# Interface design of a minibinder against a Pseudoalteromonas orphan protein

The target was a putative orphan protein from Pseudoalteromonas, or possibly one domain of it. The site comprised its N-terminal segment and a second, partly helical stretch further along the chain.

Target sequence: MQSIPKEKKLSVLFRLEPGCLGPQGIDHVESFCTFVNSHLHQFYFAELSVIPRFDKSLPEWEYSINQRNLDDAKVGIYLTLFKTDKNSFEEQFEEQLTENIELFFSRTK

Starting sequence of the 79-residue minibinder: MSEEERERERRAREIALFMKEFGDIELADAYFRSPDPEDLEILAAMLNYMREHPEEFTEEEVEELYRTYLRARERVRRQ

Co-folded model of the target and the binder:
């Protein structure tokens, strides 16, 4: 199996609004991000991570390769190599996120 | 030239330049690991673009991508 070196993979950072976890989301968002980072399905071409969005001036999504930020056009070019696009990729991630929110709260009860 | 061919050439140029900027010509096999017939067309178009632009691409880079093309072609033919 051919692999892409870590420093050549797309790094995908998602900042999660605490309100996505409900009215008490601020109390859970840090532990949820720790939880979800161990449960996300990683792609062989991308590494995903989630952190809380405490600073609303920062974007929800950040994409980079080797610590160099990519604009939307470059993200699109990279993802087409793996037969996907930015919208489809983000939808898959958001589906995982929703499933993990449900799992996270079901485990605490 | 058809619209499909024109789009393929644009995409091939974009991919070739992207791979050059991020130092990834040698990783072409990883990018085209499960090739289909359209990938062969893209790789051929990339080779044509690179050969036409020796100011951007070395002969070594062209040869490297050509080997990726040959391997991808063999994989597609075996299916």
């Amino acid at each position: 199996m051919q692999s892409i070196p870590k420093e050549k993979k797309l790094s995908v950072l998602f900042r999660l609004e605490p309100g996505c976890l409900g009215p008490q989301g601020i109390d859970h968002v840090e532990s949820f991000c720790t939880f979800v980072n161990s449960h996300l399905h990683q792609f062989y071409f991308a590494e995903l991570s989630v952190i809380p969005r405490f600073d609303k001036s920062l974007p929800e999504w950040e994409y980079s390769i080797n610590q160099r930020n990519l604009d939307d056009a470059k993200v699109g070019i990279y993802l087409t190599l793996f037969k996907t696009d930015k919208n489809s990729f983000e939808e898959q991630f958001e589906e995982q996120l929703t499933e993990n929110i449900e799992l996270f709260f079901s485990r605490t009860k | 030239m058809s619209e499909e061919e024109r789009e393929r050439e644009r995409r091939a140029r974009e991919i070739a330049l992207f791979m050059k900027e991020f130092g990834d010509i040698e990783l072409a096999d990883a990018y085209f690991r499960s090739p289909d017939p359209e990938d062969l067309e893209i790789l051929a178009a990339m080779l044509n673009y690179m050969r036409e632009h020796p100011e951007e691409f070395t002969e070594e880079e062209v040869e490297e991508l050509y080997r990726t093309y040959l391997r991808a072609r063999e994989r597609v033919r075996r299916q």

The target presented nonpolar and aromatic side chains (I4, P5, I65, L70, I77, Y78, L81 and F82) alongside basic ones (K8, R68, K74 and K83). The binder met them with helix 1, the following loop and one residue of helix 2. All structures and outcomes here are computer predictions based on a modelled interface, not measurements. Each design was made by mutating the best binder so far, called the working design, and was compared with it.

## Helix 1 and the adjoining loop

With F22R, in helix 1, computed binding went down sharply. The phenylalanine had rested against target I65, R68, L70 and K74. Arginine kept only I65 of these and formed a backbone hydrogen bond to target K8, while binder E21 lost its salt bridge to target R68. A positive charge probably suited this partly nonpolar, partly basic patch poorly.

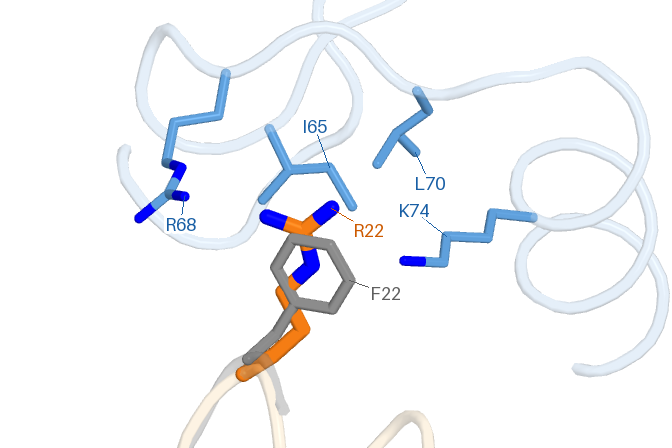
F22R beside target I65, R68, L70 and K74, with the old side chain in gray, the new one in orange and target residues in blue. The close-ups each come from a single predicted structure, whose polar contacts are dashed; the discussion ignores those that don't recur across predictions.

The loop mutation R33Q was predicted to be tolerated, with no clear gain. Glutamine preserved the arginine's contact with target Y44, reached M1 and hydrogen-bonded to the backbone of Q2. The positive charge appeared dispensable, but the starting sequence remained the working design.

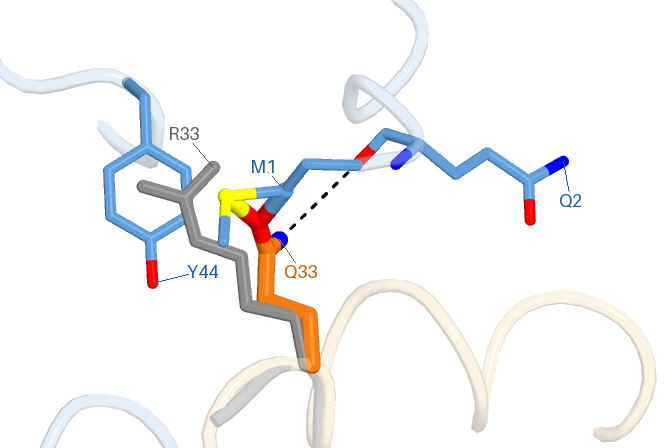
R33Q with target M1, Q2 and Y44.

I15R+A30G ranked far worse. In helix 1, arginine still lay against target L81, as isoleucine had, and added a hydrogen bond to T80. In the loop, alanine had touched target Q2 and made a backbone hydrogen bond to Y44, whereas glycine only grazed the target. Binder L27 and Y31 also lost contact with target P5 and I4, respectively. Either a looser loop or a charge beside L81 could have been responsible.

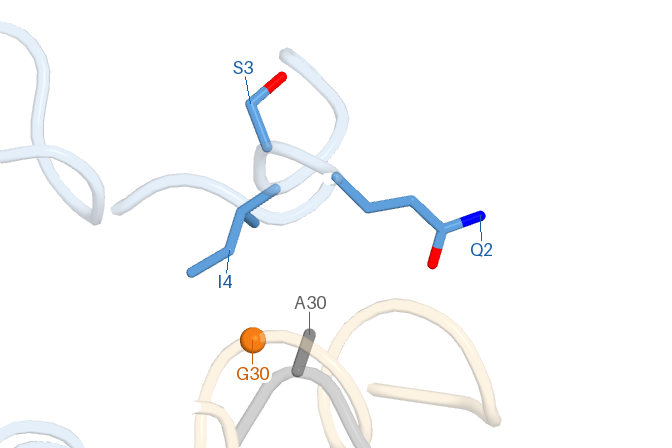
A30G with target Q2, S3 and I4.

E21R+D36L was strongly disfavored by the calculation. Binder E21, in helix 1, and D36, in the loop, had formed salt bridges with target R68 and K83, respectively. Reversing one charge and removing the other plausibly cost both attractions, but the variant could not be placed reliably on the target, so its contacts were unknown.

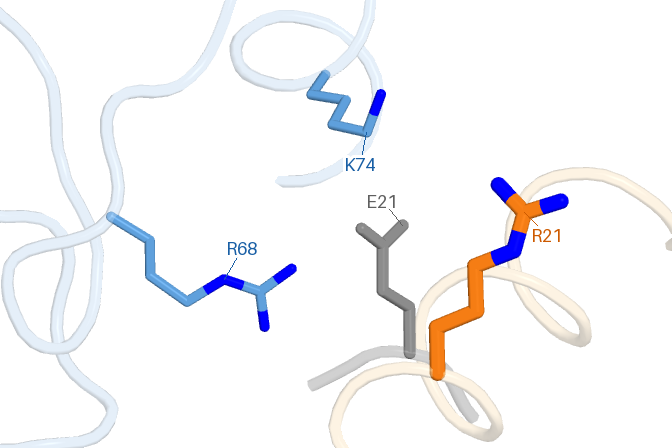
E21R near target R68 and K74, with the variant laid onto the earlier design's pose.

Computed binding dropped steeply with the loop pair L27F+Y31H. Phenylalanine contacted target P5 and K8 just as leucine had. Histidine retained the tyrosine's contacts with target L81 and F82 but not I4, and binder F18 slipped away from target I65 and L70. The smaller, more polar ring may have filled this nonpolar region less well, although its effect was not isolated.

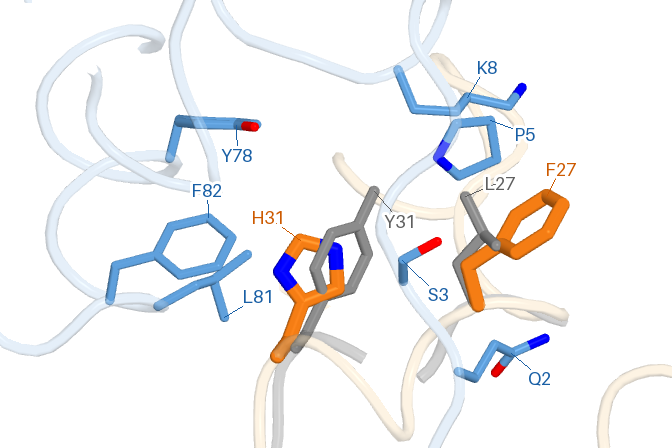
Y31H and L27F with target Q2, S3, P5, K8, Y78, L81 and F82.

I15M+A30E ranked worse. Methionine kept target L81 and added T80, while glutamate stayed against target Q2 but lacked the alanine's backbone hydrogen bond to Y44. In helix 1, E14 lost target I77, and F18 lost I65 and L70. The two longer side chains may have shifted the helix on the target.

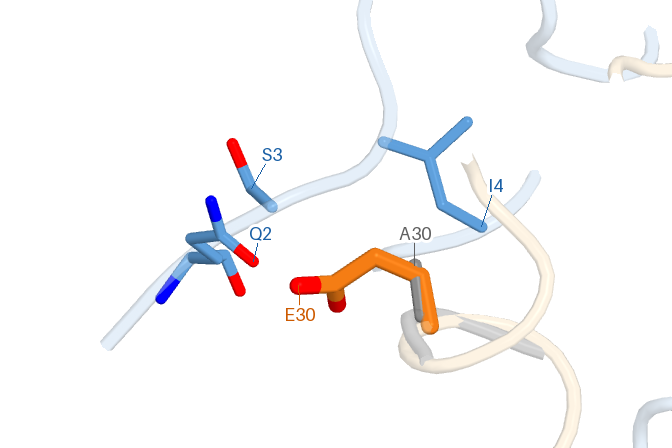
A30E with target Q2, S3 and I4.

The calculation disfavored A30I+Y31W. Isoleucine gave up the alanine's contacts and merely brushed target I4 and P5. Tryptophan, like histidine, held target L81 and F82 but missed I4. Binder F18 and F22 lost contacts too, suggesting that the added bulk disturbed the fit beyond the loop. The starting sequence was still the working design.

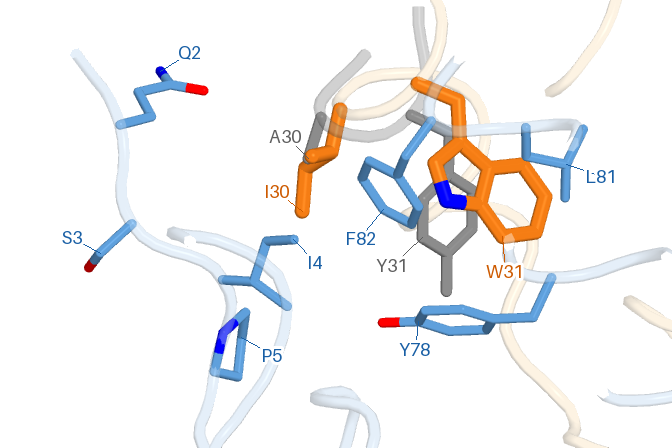
Y31W and A30I with target Q2, S3, I4, P5, Y78, L81 and F82.

## Around target K8, R68 and K74

With the loop mutation D24L, computed binding went up. The aspartate's salt bridge to target K8 gave way to leucine packing against the same lysine. Binder Y31 gained a hydrogen bond to the K8 backbone and E21 a salt bridge to target K74, although E14 lost target I77 and F18 lost I65. Lysine has a long hydrocarbon stem, and covering it may have been worth more than pairing with its charge. This became the working design.

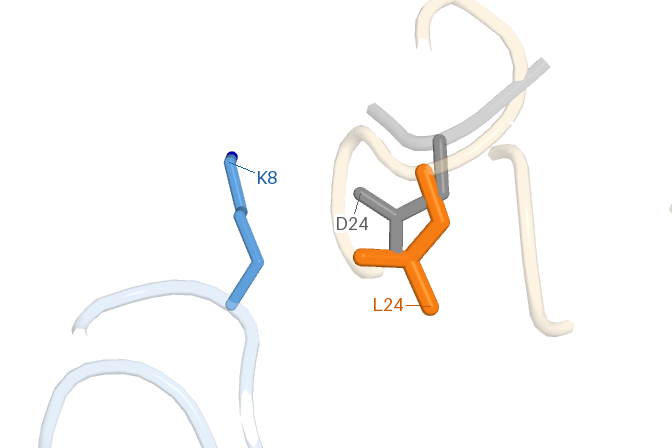
D24L with target K8.

F18W, in helix 1, was predicted to be severely damaging. Phenylalanine had sat among target L70, K74, I77 and Y78. Tryptophan exchanged L70 for I65 and L81 while keeping the rest. The broader contact did not explain the decline, although the larger ring may have been too bulky to seat well.

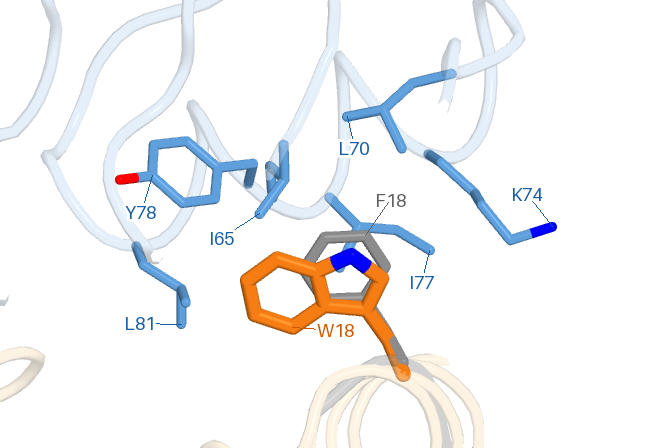
F18W with target I65, L70, K74, I77, Y78 and L81.

E21D+R33Q ranked better and was carried forward. The shorter aspartate kept the salt bridge and backbone hydrogen bond to target R68 but lost the bridge to K74. Glutamine touched target M1, as arginine had in the working design, and added a hydrogen bond to the Q2 backbone. Since R33Q alone had been neutral in the starting sequence, the source of the gain was unclear.

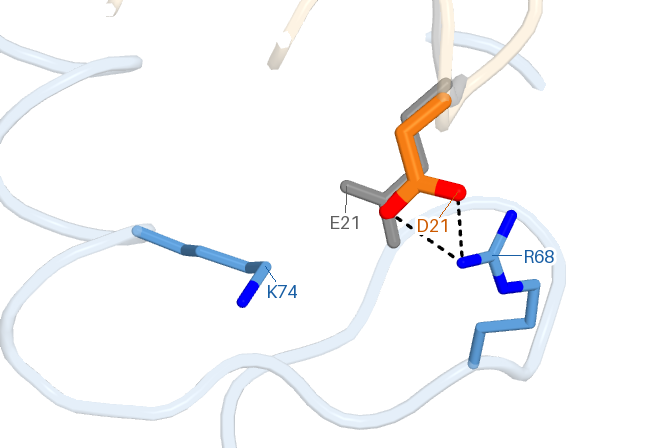
E21D with target R68 and K74.

E14Q+L27N was predicted to be advantageous. Position 14, in helix 1, scarcely reached target I77 before or after. In the loop, leucine had contacted only target P5, whereas asparagine also lay against K8 and hydrogen-bonded to it, and binder A30 gained target I4. These contacts pointed toward the asparagine, whose amide suits a lysine neighbor, but the mutations were not separated. Both entered the working design.

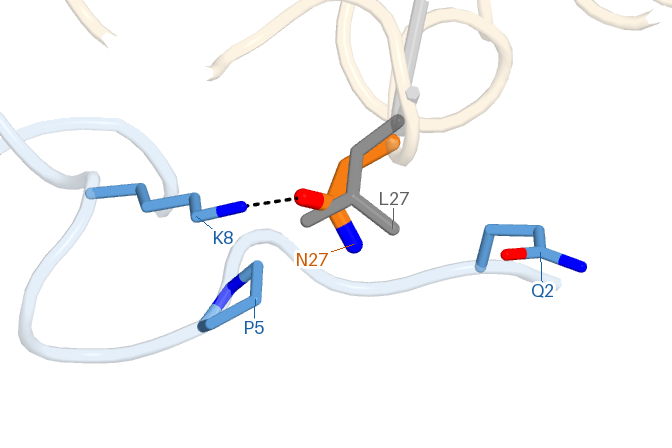
L27N with target Q2, P5 and K8.

## The nonpolar surface and its rim

Q14W+A30V left computed binding essentially unchanged and was not retained. Even tryptophan hardly touched target I77, suggesting that position 14 was peripheral. Valine kept the alanine's contacts with target Q2 and I4 but not S3. Binder F32 gained target L81 while N27 lost P5, changes that may have offset one another.

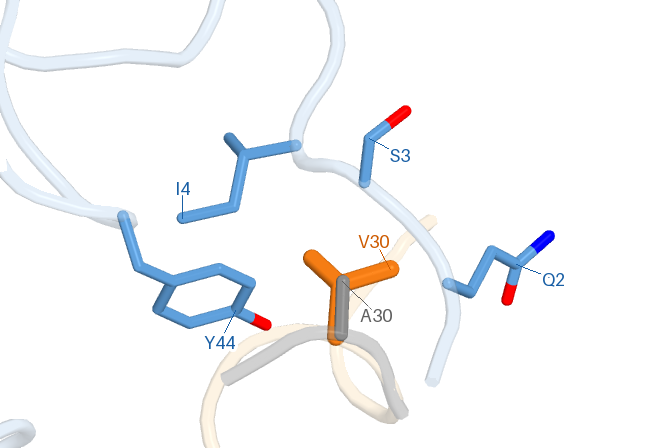
A30V with target Q2, S3, I4 and Y44.

The reversion D21E ranked about level with the working design, which kept its aspartate. Glutamate maintained both interactions with target R68 and restored the salt bridge to K74. Either acid therefore seemed adequate, and the earlier gain from E21D+R33Q could not simply be assigned to the shorter side chain.

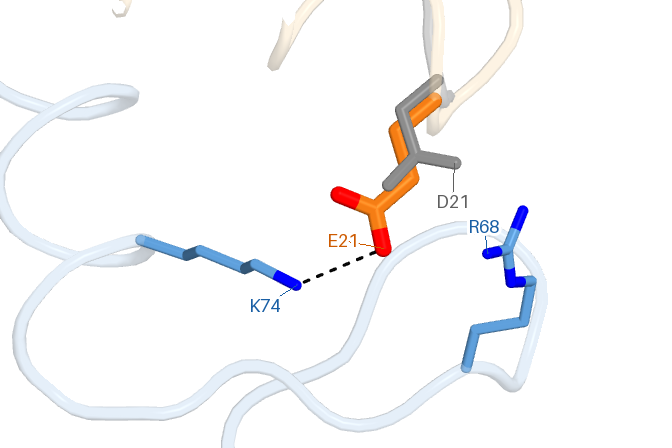
D21E with target R68 and K74.

F18L+D21E was neither favored nor disfavored by the calculation. Leucine lost target L70 but held K74, I77 and Y78, and glutamate formed its salt bridge with K74 instead of R68. Binder L24 now reached target I65 and Y78, perhaps compensating for the missing ring. As D21E alone was neutral, position 18 appeared to accept a smaller hydrophobic residue. The working design was unchanged.

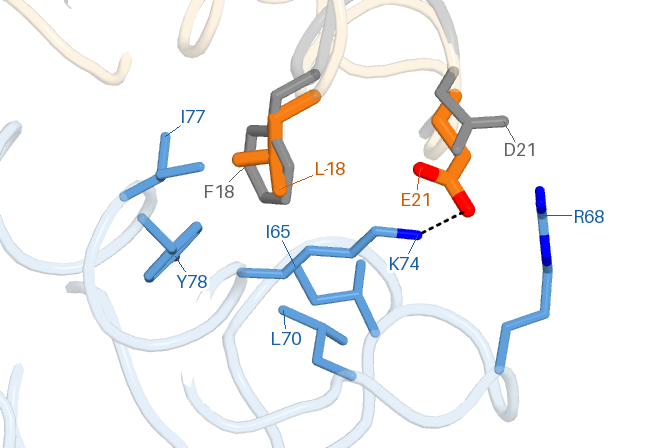
F18L and D21E with target I65, R68, L70, K74, I77 and Y78.

Computed binding went down with the loop pair L24W+Y31E. Tryptophan extended the leucine's contact with target K8 to I65 and Y78. Glutamate formed a salt bridge with K8 and still touched L81, but gave up the tyrosine's packing against I4, Y78 and F82 and its hydrogen bond to the K8 backbone. Losing that ring was a plausible cause, though the bulk at position 24 could also have contributed.

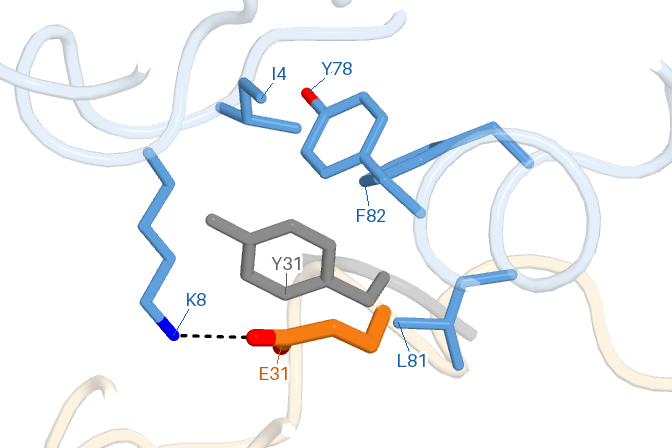
Y31E with target I4, K8, Y78, L81 and F82.

F18L+F22Y was predicted to be tolerated, without displacing the working design. Leucine again lost target L70, while binder L24 reached target I65 and Y78. Tyrosine preserved all the contacts of F22 and added a hydrogen bond to the backbone of target N69, although binder Y31 lost target L81. Unlike arginine, a second aromatic residue appeared compatible with position 22.

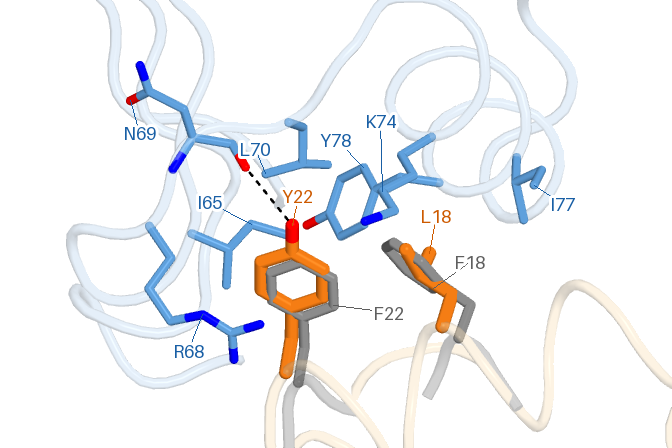
F22Y and F18L with target I65, R68, N69, L70, K74, I77 and Y78.

## The interface as a whole

The best design carried E14Q+E21D+D24L+L27N+R33Q. It ranked far better than the starting sequence, and its interface was predicted with confidence.

Final sequence: MSEEERERERRARQIALFMKDFGLIENADAYFQSPDPEDLEILAAMLNYMREHPEEFTEEEVEELYRTYLRARERVRRQ

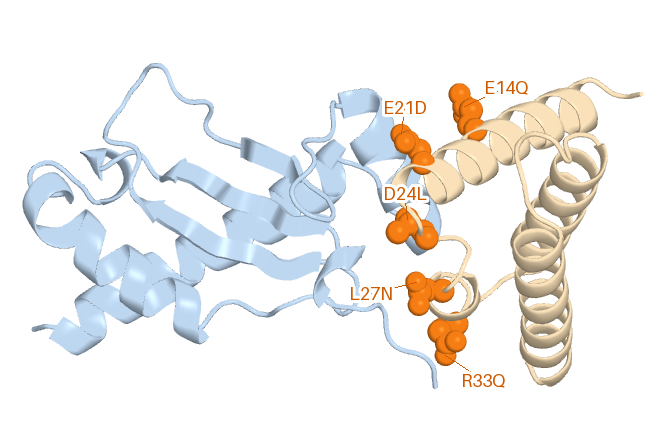
The final complex, with the target in pale blue, the binder in pale orange and side chains that differ from the start as orange spheres.

The predictions favored a hydrophobic center built on binder positions 18, 22 and 31. Position 18, facing target K74, I77 and Y78, accepted phenylalanine or leucine but not tryptophan. Position 22, against target I65, R68, L70 and K74, suited phenylalanine or tyrosine but not arginine. Tyrosine at 31 linked target I4 to Y78, L81 and F82 and hydrogen-bonded to the K8 backbone. Every design that replaced it, or I15 beside target L81, ranked worse, though each carried another mutation.

Around this center, the predictions favored leucine over aspartate at binder position 24, against target K8, and were consistent with asparagine at 27 and glutamine at 33 as hydrogen-bond partners for target K8 and Q2. Position 30 accommodated alanine or valine, whereas glycine, glutamate and isoleucine appeared only in poorer double mutants. The best design kept acids at 21, facing target R68, and at 36 and 39, facing K83, and replacing those at 21 and 36 together was strongly disfavored. Overall, the calculations favored a close, uncharged fit at the center and acidic partners at the rim, and argued against oversized rings or new positive charges near the target's nonpolar surface.